The binder, a nanobody, covers a surface of the mannose-P-dolichol utilization defect 1 protein homolog, from Bilateria, where several helices and their adjoining loops present charged, polar and hydrophobic side chains. All structures and changes in binding described here are computational predictions, unconfirmed by measurement.

Target sequence: MAASWVPAWLESLLLFLIPHSCIEELLVNFNIFHVECLKILISKVLGYGIILGSSIVKVPQVIKIVLARSAEGISIYGVLLELTAITNTLAYSYANKYPFSAYGEALFMLFQTAAIAFMVLYFQGKHAAAVGFLGCYAAILSYLLSGMAPMSLLATLHASGMPVVLVSKMIQAIANYRQGHTGQLSAITVFLLTLGSVARIFTSYQETGDSLLIMTYVVSSAANALIALQMVWYWNVSQKPKAE

Starting binder: QVQLQESGGGLVQAGGSLRLSCAASGHTDGLKVMGWFRQAPGKEREFVGAINWNNGRTSYADSVKDRFTISRDNAKNTVYLEMNNLKPEDTAVYYCAARYGGNIKGTGEDDFFYWGQGTQVTVSS

Folding the sequences together gives this model.
């Protein structure tokens, strides 16, 4: 039980983030420099913040497709590649029993991305393929999350995403360099991706200690930082796509 | 709070084996990693190994790798250190420690929040 001046709702909220011992050290004893408790608190806040932000990241795209009743211009292969990477991250982290705060964004992005894949197939007139996709994906996901998949398979699948992400970001970086501007890239999106991936280095270190996860976010952070630096370097050219 | 109680220490001949236990009691919610440290007479306390409570992943110091094994029994809230092929340089007081973060590669004593009293292990030549 925390001190009597701590409201029950605040104590309940804080217990979601940190252990009771840390509530006592930080709020009752006012030891705001308790390093272990601060590391846990910061890691949980960052992790759940990333999860919250990702919970609706693709919703505008879903709404646009539904309202237009068309998925014109969206590559099914790109969507499936992204879904595969998200699924591999979720399956690997779930099998290792890492805290949800360390990987939970993958769950929400999985549903949003799968919905987009279904709608792309459905609005192309491939209704049987769309239903088949859901059945096949559910079967694959169930296998990967069942505990029957070997850890070596899950680690390999997750690791395979590192070169894909790196190549994708390098292609964007080369294009930015060659054209002398970052084009229609949103400054907010680029900086948030960089900050989020950097934050994930810390949260993965604190909550998992898994070298594979940490390396993944180090690679992502380096790639995102490069694009962010290009945004700053070409600022007067690409700051606002329609305001030149 | 959390109390850590080591047991199983004693005297053993070189090349022998010994199994240490560390039982955790009290408010153990939120603890993610259990670790073993040792301190030889006149030396600094050094990391021996650690185990993640939830997934069983382990990390060991290079000096004990392949000789020591850490395991857990979640039902008993107990962690074990099985020491094989013991050498006289393994003589030390062995401490159990616990922390909230899940990183098993954090080897510094500053990263561990709770500590046991220690148990003496003596390896005779």
């Amino acid at each position: 039980m925390a001190a009597s001046w701590v409201p029950a709702w605040l104590e309940s909220l804080l217990l979601f983030l940190i252990p009771h011992s840390c509530i006592e050290e930080l709020l009752v004893n006012f030891n705001i420099f308790h390093v272990e408790c601060l590391k846990i608190l910061i890691s949980k806040v960052l992790g759940y913040g990333i999860i919250l932000g990702s919970s609706i990241v693709k919703v505008p795209q879903v709404i646009k497709i539904v309202l237009a009743r068309s998925a014109e211009g969206i590559s099914i292969y790109g969507v499936l590649l992204e879904l595969t990477a998200i699924t591999n991250t979720l399956a690997y982290s779930y099998a290792n029993k890492y805290p949800f705060s360390a990987y939970g964004e993958a769950l929400f992005m999985l549903f949003q991305t799968a919905a987009i894949a279904f709608m792309v197939l459905y609005f192309q007139g491939k209704h049987a393929a769309a239903v088949g996709f859901l059945g096949c994906y559910a079967a694959i996901l169930s296998y990967l999350l069942s505990g029957m998949a070997p850890m070596s398979l899950l680690a390999t699948l997750h690791a395979s995403g590192m070169p894909v992400v790196l190549v994708s970001k390098m292609i964007q970086a080369i294009a930015n360099y060659r054209q002398g501007h970052t084009g229609q890239l949103s400054a907010i999106t680029v900086f948030l991706l960089t900050l989020g991936s950097v934050a994930r280095i810390f949260t993965s270190y604190q909550e998992t200690g898994d070298s594979l996860l940490i390396m993944t976010y180090v690679v992502s952070s380096a790639a995102n930082a490069l694009i962010a630096l290009q945004m700053v370097w070409y600022w007067n050219v690409s700051q606002k796509p329609k305001a030149e | 709070q959390v109390q850590l109680q080591e047991s199983g220490g004693g005297l053993v001949q070189a090349g022998g084996s010994l199994r240490l236990s560390c039982a955790a009691s009290g408010h153990t919610d939120g603890l993610k990693v259990m670790g073993w440290f040792r301190q030889a007479p006149g030396k600094e306390r050094e990391f021996v190994g650690a185990i993640n409570w939830n997934n069983g992943r382990t990390s060991y110091a290079d000096s004990v790798k392949d000789r020591f094994t850490i395991s857990r029994d979640n039902a008993k809230n107990t962690v074990y250190l099985e020491m094989n092929n013991l050498k006289p340089e393994d003589t030390a007081v062995y401490y159990c420690a616990a922390r909230y973060g899940g990183n098993i590669k954090g080897t510094g004593e500053d990263d561990f929040f709770y500590w046991g009293q220690g148990t003496q292990v003596t390896v005779s030549s």

Numbering runs sequentially along each chain and follows no antibody scheme. Initially, the binder's CDR2 meets target Asn96, while CDR3 spans target Pro19 to Cys22, His34 to Ile40, and Tyr205 to Ser211. Every change is made in the binder, on the best design so far.

For N52F, D111E and F113L together, the computed result is tighter binding. In CDR2, Phe52 rests against target Tyr98, where asparagine had no lasting contact. In CDR3, Leu113 lies against target Glu36 instead of His34, and Glu111 trades a salt bridge with target Lys39 for a place near the like-charged Glu36. The new aromatic contact may outweigh that repulsion, and all three changes are kept.

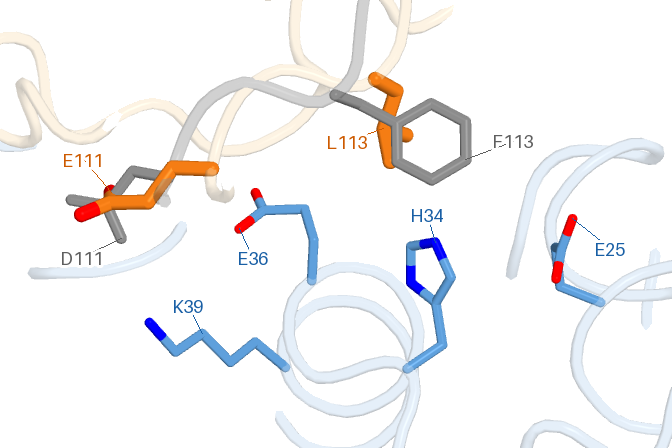
F113L and D111E near target His34, Glu36 and Lys39, with old side chains gray, new ones orange and target residues blue. These views use one predicted model apiece and draw its polar contacts as dashes; a bond that most other predictions lack is treated as absent in the text.

Carrying F52N, E111D and L113Y, the modelled complex appears less stable than the best design so far. Asp111 regains target Lys39, and Tyr113 hydrogen-bonds to target Glu25 and His34. These polar gains apparently cannot offset losing the Phe52 contact and the hydrogen bonds from binder Asn54 and Arg57 to the target backbone.

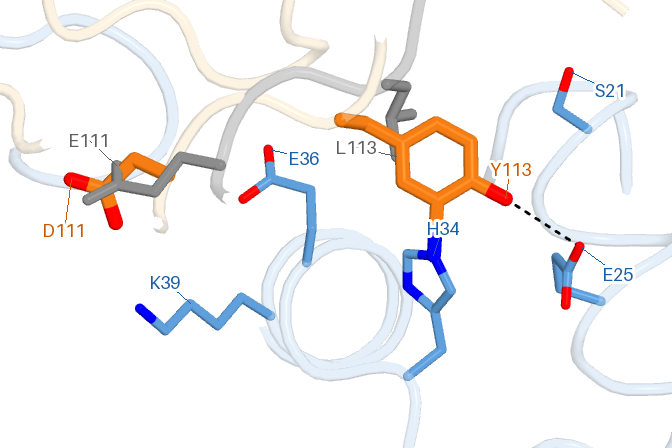
L113Y and E111D near target Glu25, His34, Glu36 and Lys39.

G101L with D110S is predicted to be highly beneficial to binding. Gly101 only grazed target Gln206, whereas leucine nestles against Lys39, Ile40 and Gln206, plausibly burying their nonpolar carbons. Binder Asn103 also gains hydrogen bonds to the target backbone. Ser110 merely brushes target Glu36, so leucine is the likelier contributor, although neither change is tested alone. Both are carried forward.

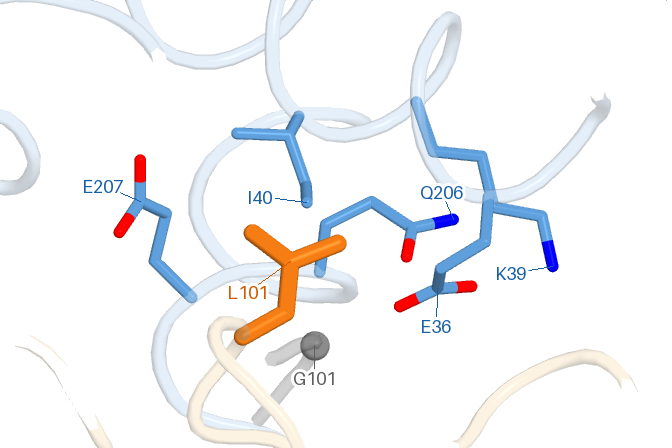
G101L beside target Lys39, Ile40 and Gln206.

Against the best design so far, R57G with Y114W likely loses heavily on predicted binding. No reliable arrangement of the complex emerges, so new contacts cannot be read. Arg57 had hydrogen-bonded to target Tyr98 and the Thr208 backbone, and Tyr114 to target Ser21. Glycine has no side chain to span that distance, and tryptophan lacks the hydroxyl.

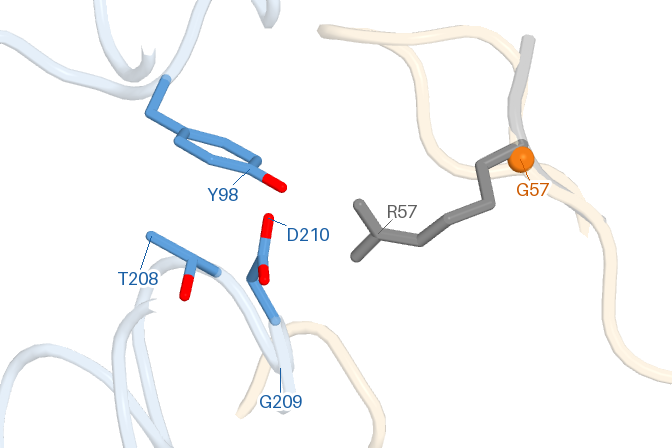
R57G, laid onto the earlier design's pose, near target Tyr98 and Thr208.

It would seem that R57G, R99K and G102L leave predicted affinity much lower, again without a trustworthy placement. Besides removing the Arg57 side chain, they alter binder Arg99, which forms a salt bridge with target Glu36, and Gly102, whose backbone bonds to that of target Gln206. Leucine might crowd so close an approach.

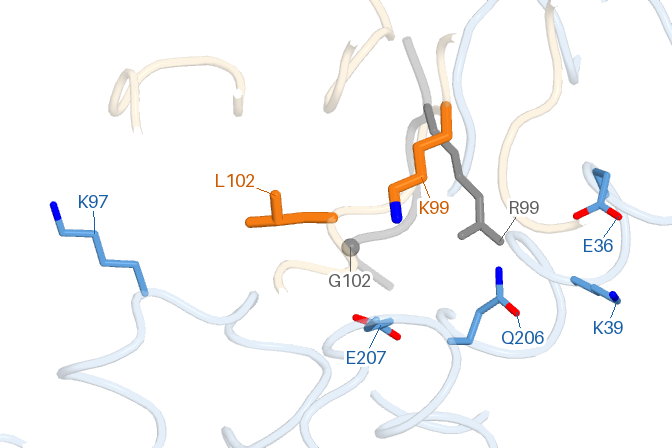
G102L and R99K near target Glu36, Lys39 and Gln206.

The R57V and L101Y variant is expected to bind far less tightly than the best design so far. Its position on the target is uncertain. Valine cannot supply arginine's side-chain hydrogen bonds, and tyrosine may be too bulky for leucine's place among target Lys39, Ile40 and Gln206.

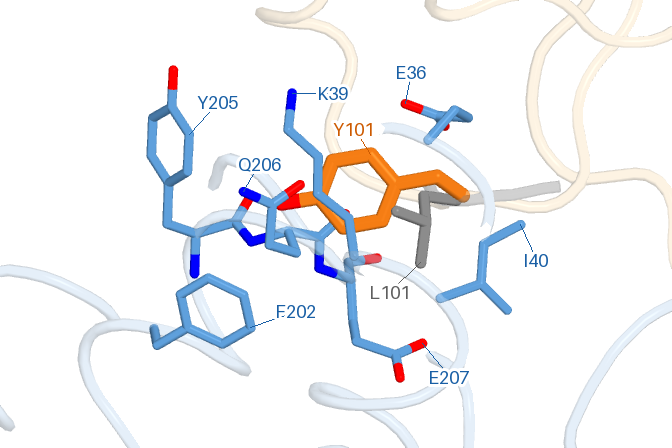
L101Y, laid onto the earlier design's pose, near target Lys39, Ile40 and Gln206.

Computation gives weaker binding for R99K with L101D. Lysine keeps the positive charge but not the salt bridge to target Glu36, perhaps because it lacks arginine's broad guanidinium group. Asp101 still touches target Gln206, but gives up Lys39 and Ile40 and brings negative charge near Glu36. The binder shifts, and its Asn103 loses a backbone bond to Gln206.

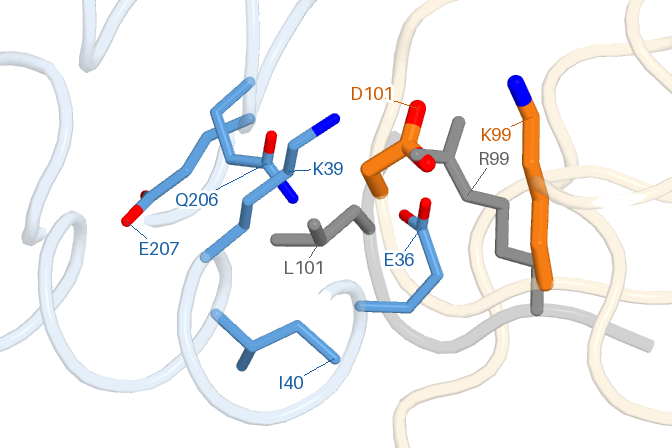
L101D and R99K near target Glu36, Lys39, Ile40 and Gln206.

With F52T and N103P, the predicted complex is much less stable than the best design so far. Threonine loses the contact with target Tyr98. Proline, having neither a backbone NH nor a side-chain amide, forfeits the hydrogen bonds to target Tyr205 and Gln206 and only leans on Tyr205. The binder again moves.

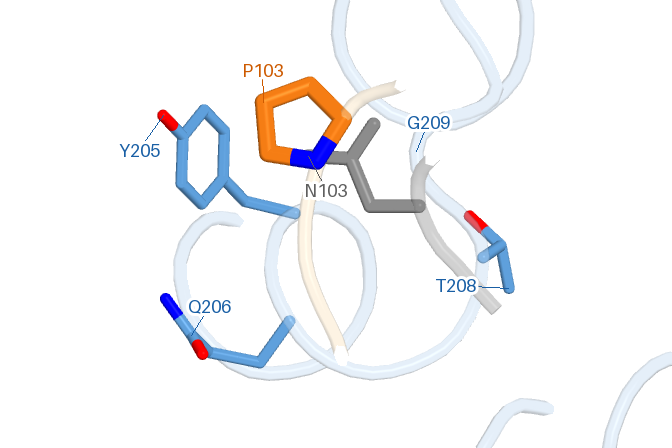
N103P beside target Tyr205, Gln206 and Gly209.

N103Y, S110H and E111K together appear strongly detrimental to modelled binding, and yield no dependable pose. Positions 110 and 111 had only skimmed the target, while Asn103 fitted closely against its Tyr205, Gln206 and Gly209. A large ring may disrupt that fit, though the charge reversal near target Lys39 could also matter.

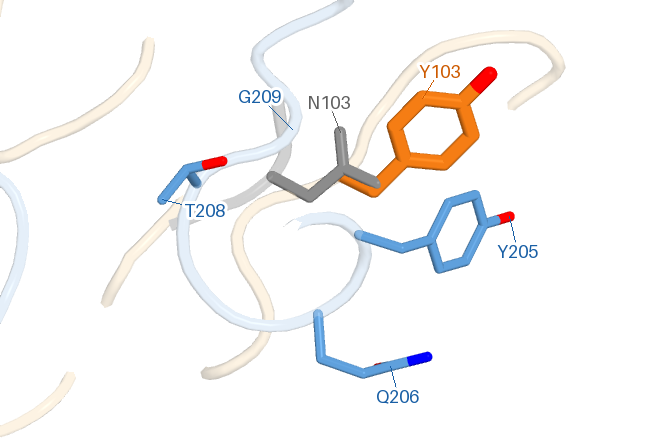
N103Y near target Tyr205, Gln206 and Gly209.

Set against the best design so far, N55Y with S110T is predicted to lose by a wide margin. Asn55 hydrogen-bonded to the backbone of target Asn96, whereas tyrosine makes only glancing contact with Ala95, Asn96 and Met151. Neighboring binder Asn54 loses its bond to target Lys97 too. Thr110 brushes target Glu36 just as serine did, which points toward position 55.

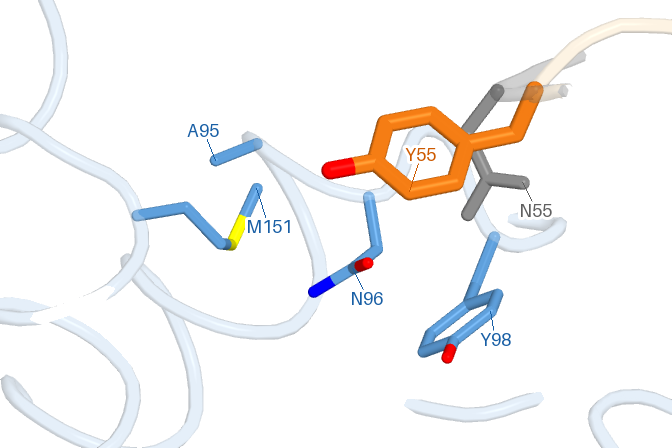
N55Y near target Ala95, Asn96 and Met151.

K32R, F52N and R99Y seem to leave computed affinity far lower. In CDR1, Lys32 lay against target Pro99, but arginine sits near the like-charged Lys44. Tyr99 reaches target Glu36 with a hydrogen bond in place of the salt bridge. Asn52 abandons target Tyr98, and binder Asn54 and Arg57 again lose their bonds to the target backbone, suggesting that Phe52 steadies CDR2.

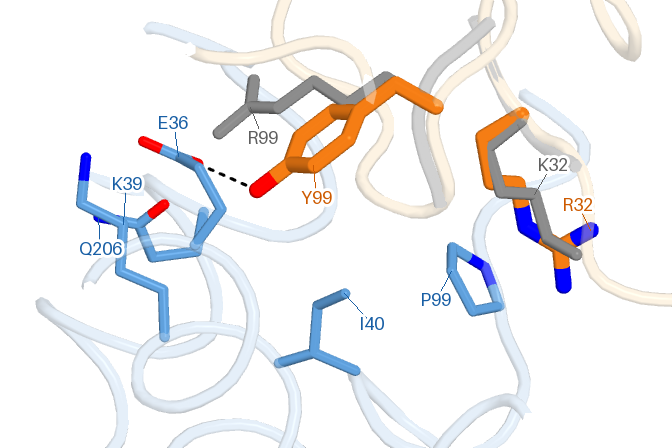
R99Y and K32R near target Glu36, Lys39 and Pro99.

The N55H and L101S variant should, by prediction, bind much less tightly than the best design so far. No convincing complex is obtained. Histidine may not reproduce asparagine's bond to target Asn96, and serine is probably too small and polar to replace leucine against target Lys39 and Ile40.

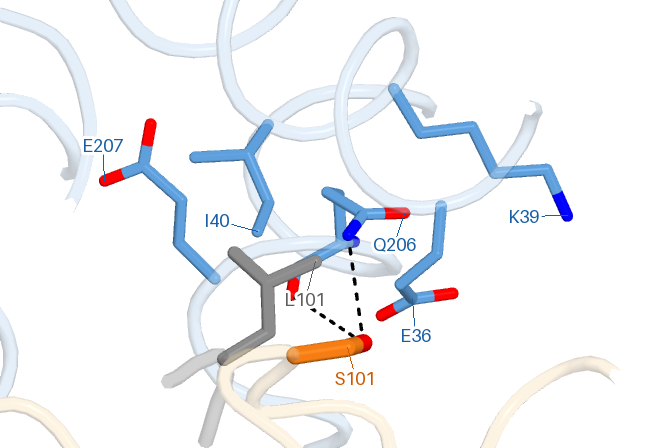
L101S near target Lys39, Ile40 and Gln206.

For N55L, R57H and Y114K, computed binding is far weaker. Leu55 touches target Asn96 without hydrogen-bonding to it. The shorter His57 loses target Tyr98 and Thr208, and Lys114 loses target Ser21. Binder Phe52 and Asn103 also shed contacts, so the disturbance appears to spread across both loops.

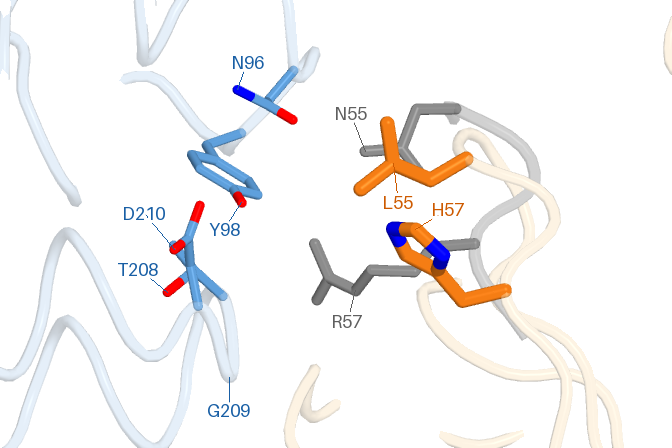
N55L and R57H near target Asn96, Tyr98 and Thr208.

Carrying V33T, G106S and Y114W, the modelled complex appears more stable than the best design so far. Positions 33 and 106 make no lasting target contact before or after. Trp114 exchanges the hydrogen bond to target Ser21 for contact with Pro19, whose ring suits an aromatic face. This may explain the gain, though indirect effects of the other changes remain possible. It also suggests that R57G drove the earlier loss involving Y114W. All three changes are kept.

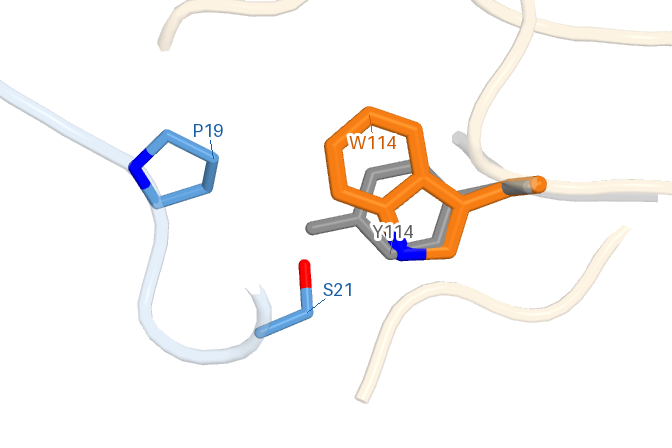
Y114W beside target Pro19 and Ser21.

This variant is the best overall, and is predicted to bind far better than the starting design, with a confidently modelled interface. It combines V33T, N52F, G101L, G106S, D110S, D111E, F113L and Y114W.

Final binder: QVQLQESGGGLVQAGGSLRLSCAASGHTDGLKTMGWFRQAPGKEREFVGAIFWNNGRTSYADSVKDRFTISRDNAKNTVYLEMNNLKPEDTAVYYCAARYLGNIKSTGESEFLWWGQGTQVTVSS

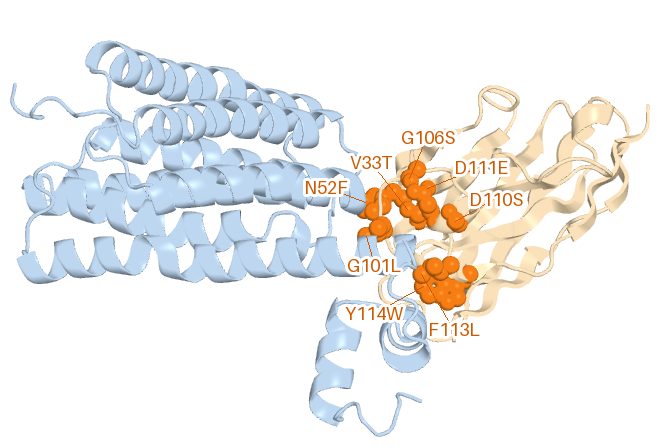
The whole final complex, with the target pale blue, the binder pale orange and side chains that differ from the start as orange spheres.

For this target, the predictions favor well-fitted hydrophobic side chains amid a network of hydrogen bonds, although grouped changes leave individual contributions uncertain. The binder does best with Phe52 against target Tyr98, a medium aliphatic Leu101 against target Lys39, Ile40 and Gln206, and aromatic Tyr100 and Trp114 against target Pro19. Small amides at 54, 55 and 103, along with Gly102, bond to the target backbone. Arginine suits position 57, reaching target Tyr98 and Thr208, and position 99, pairing with target Glu36. The predictions disfavor shorter residues at 57, bulky ones at 55, proline or tyrosine at 103, and polar, acidic or aromatic replacements for Leu101. They also disfavor giving up Phe52, even when polar contacts are gained elsewhere.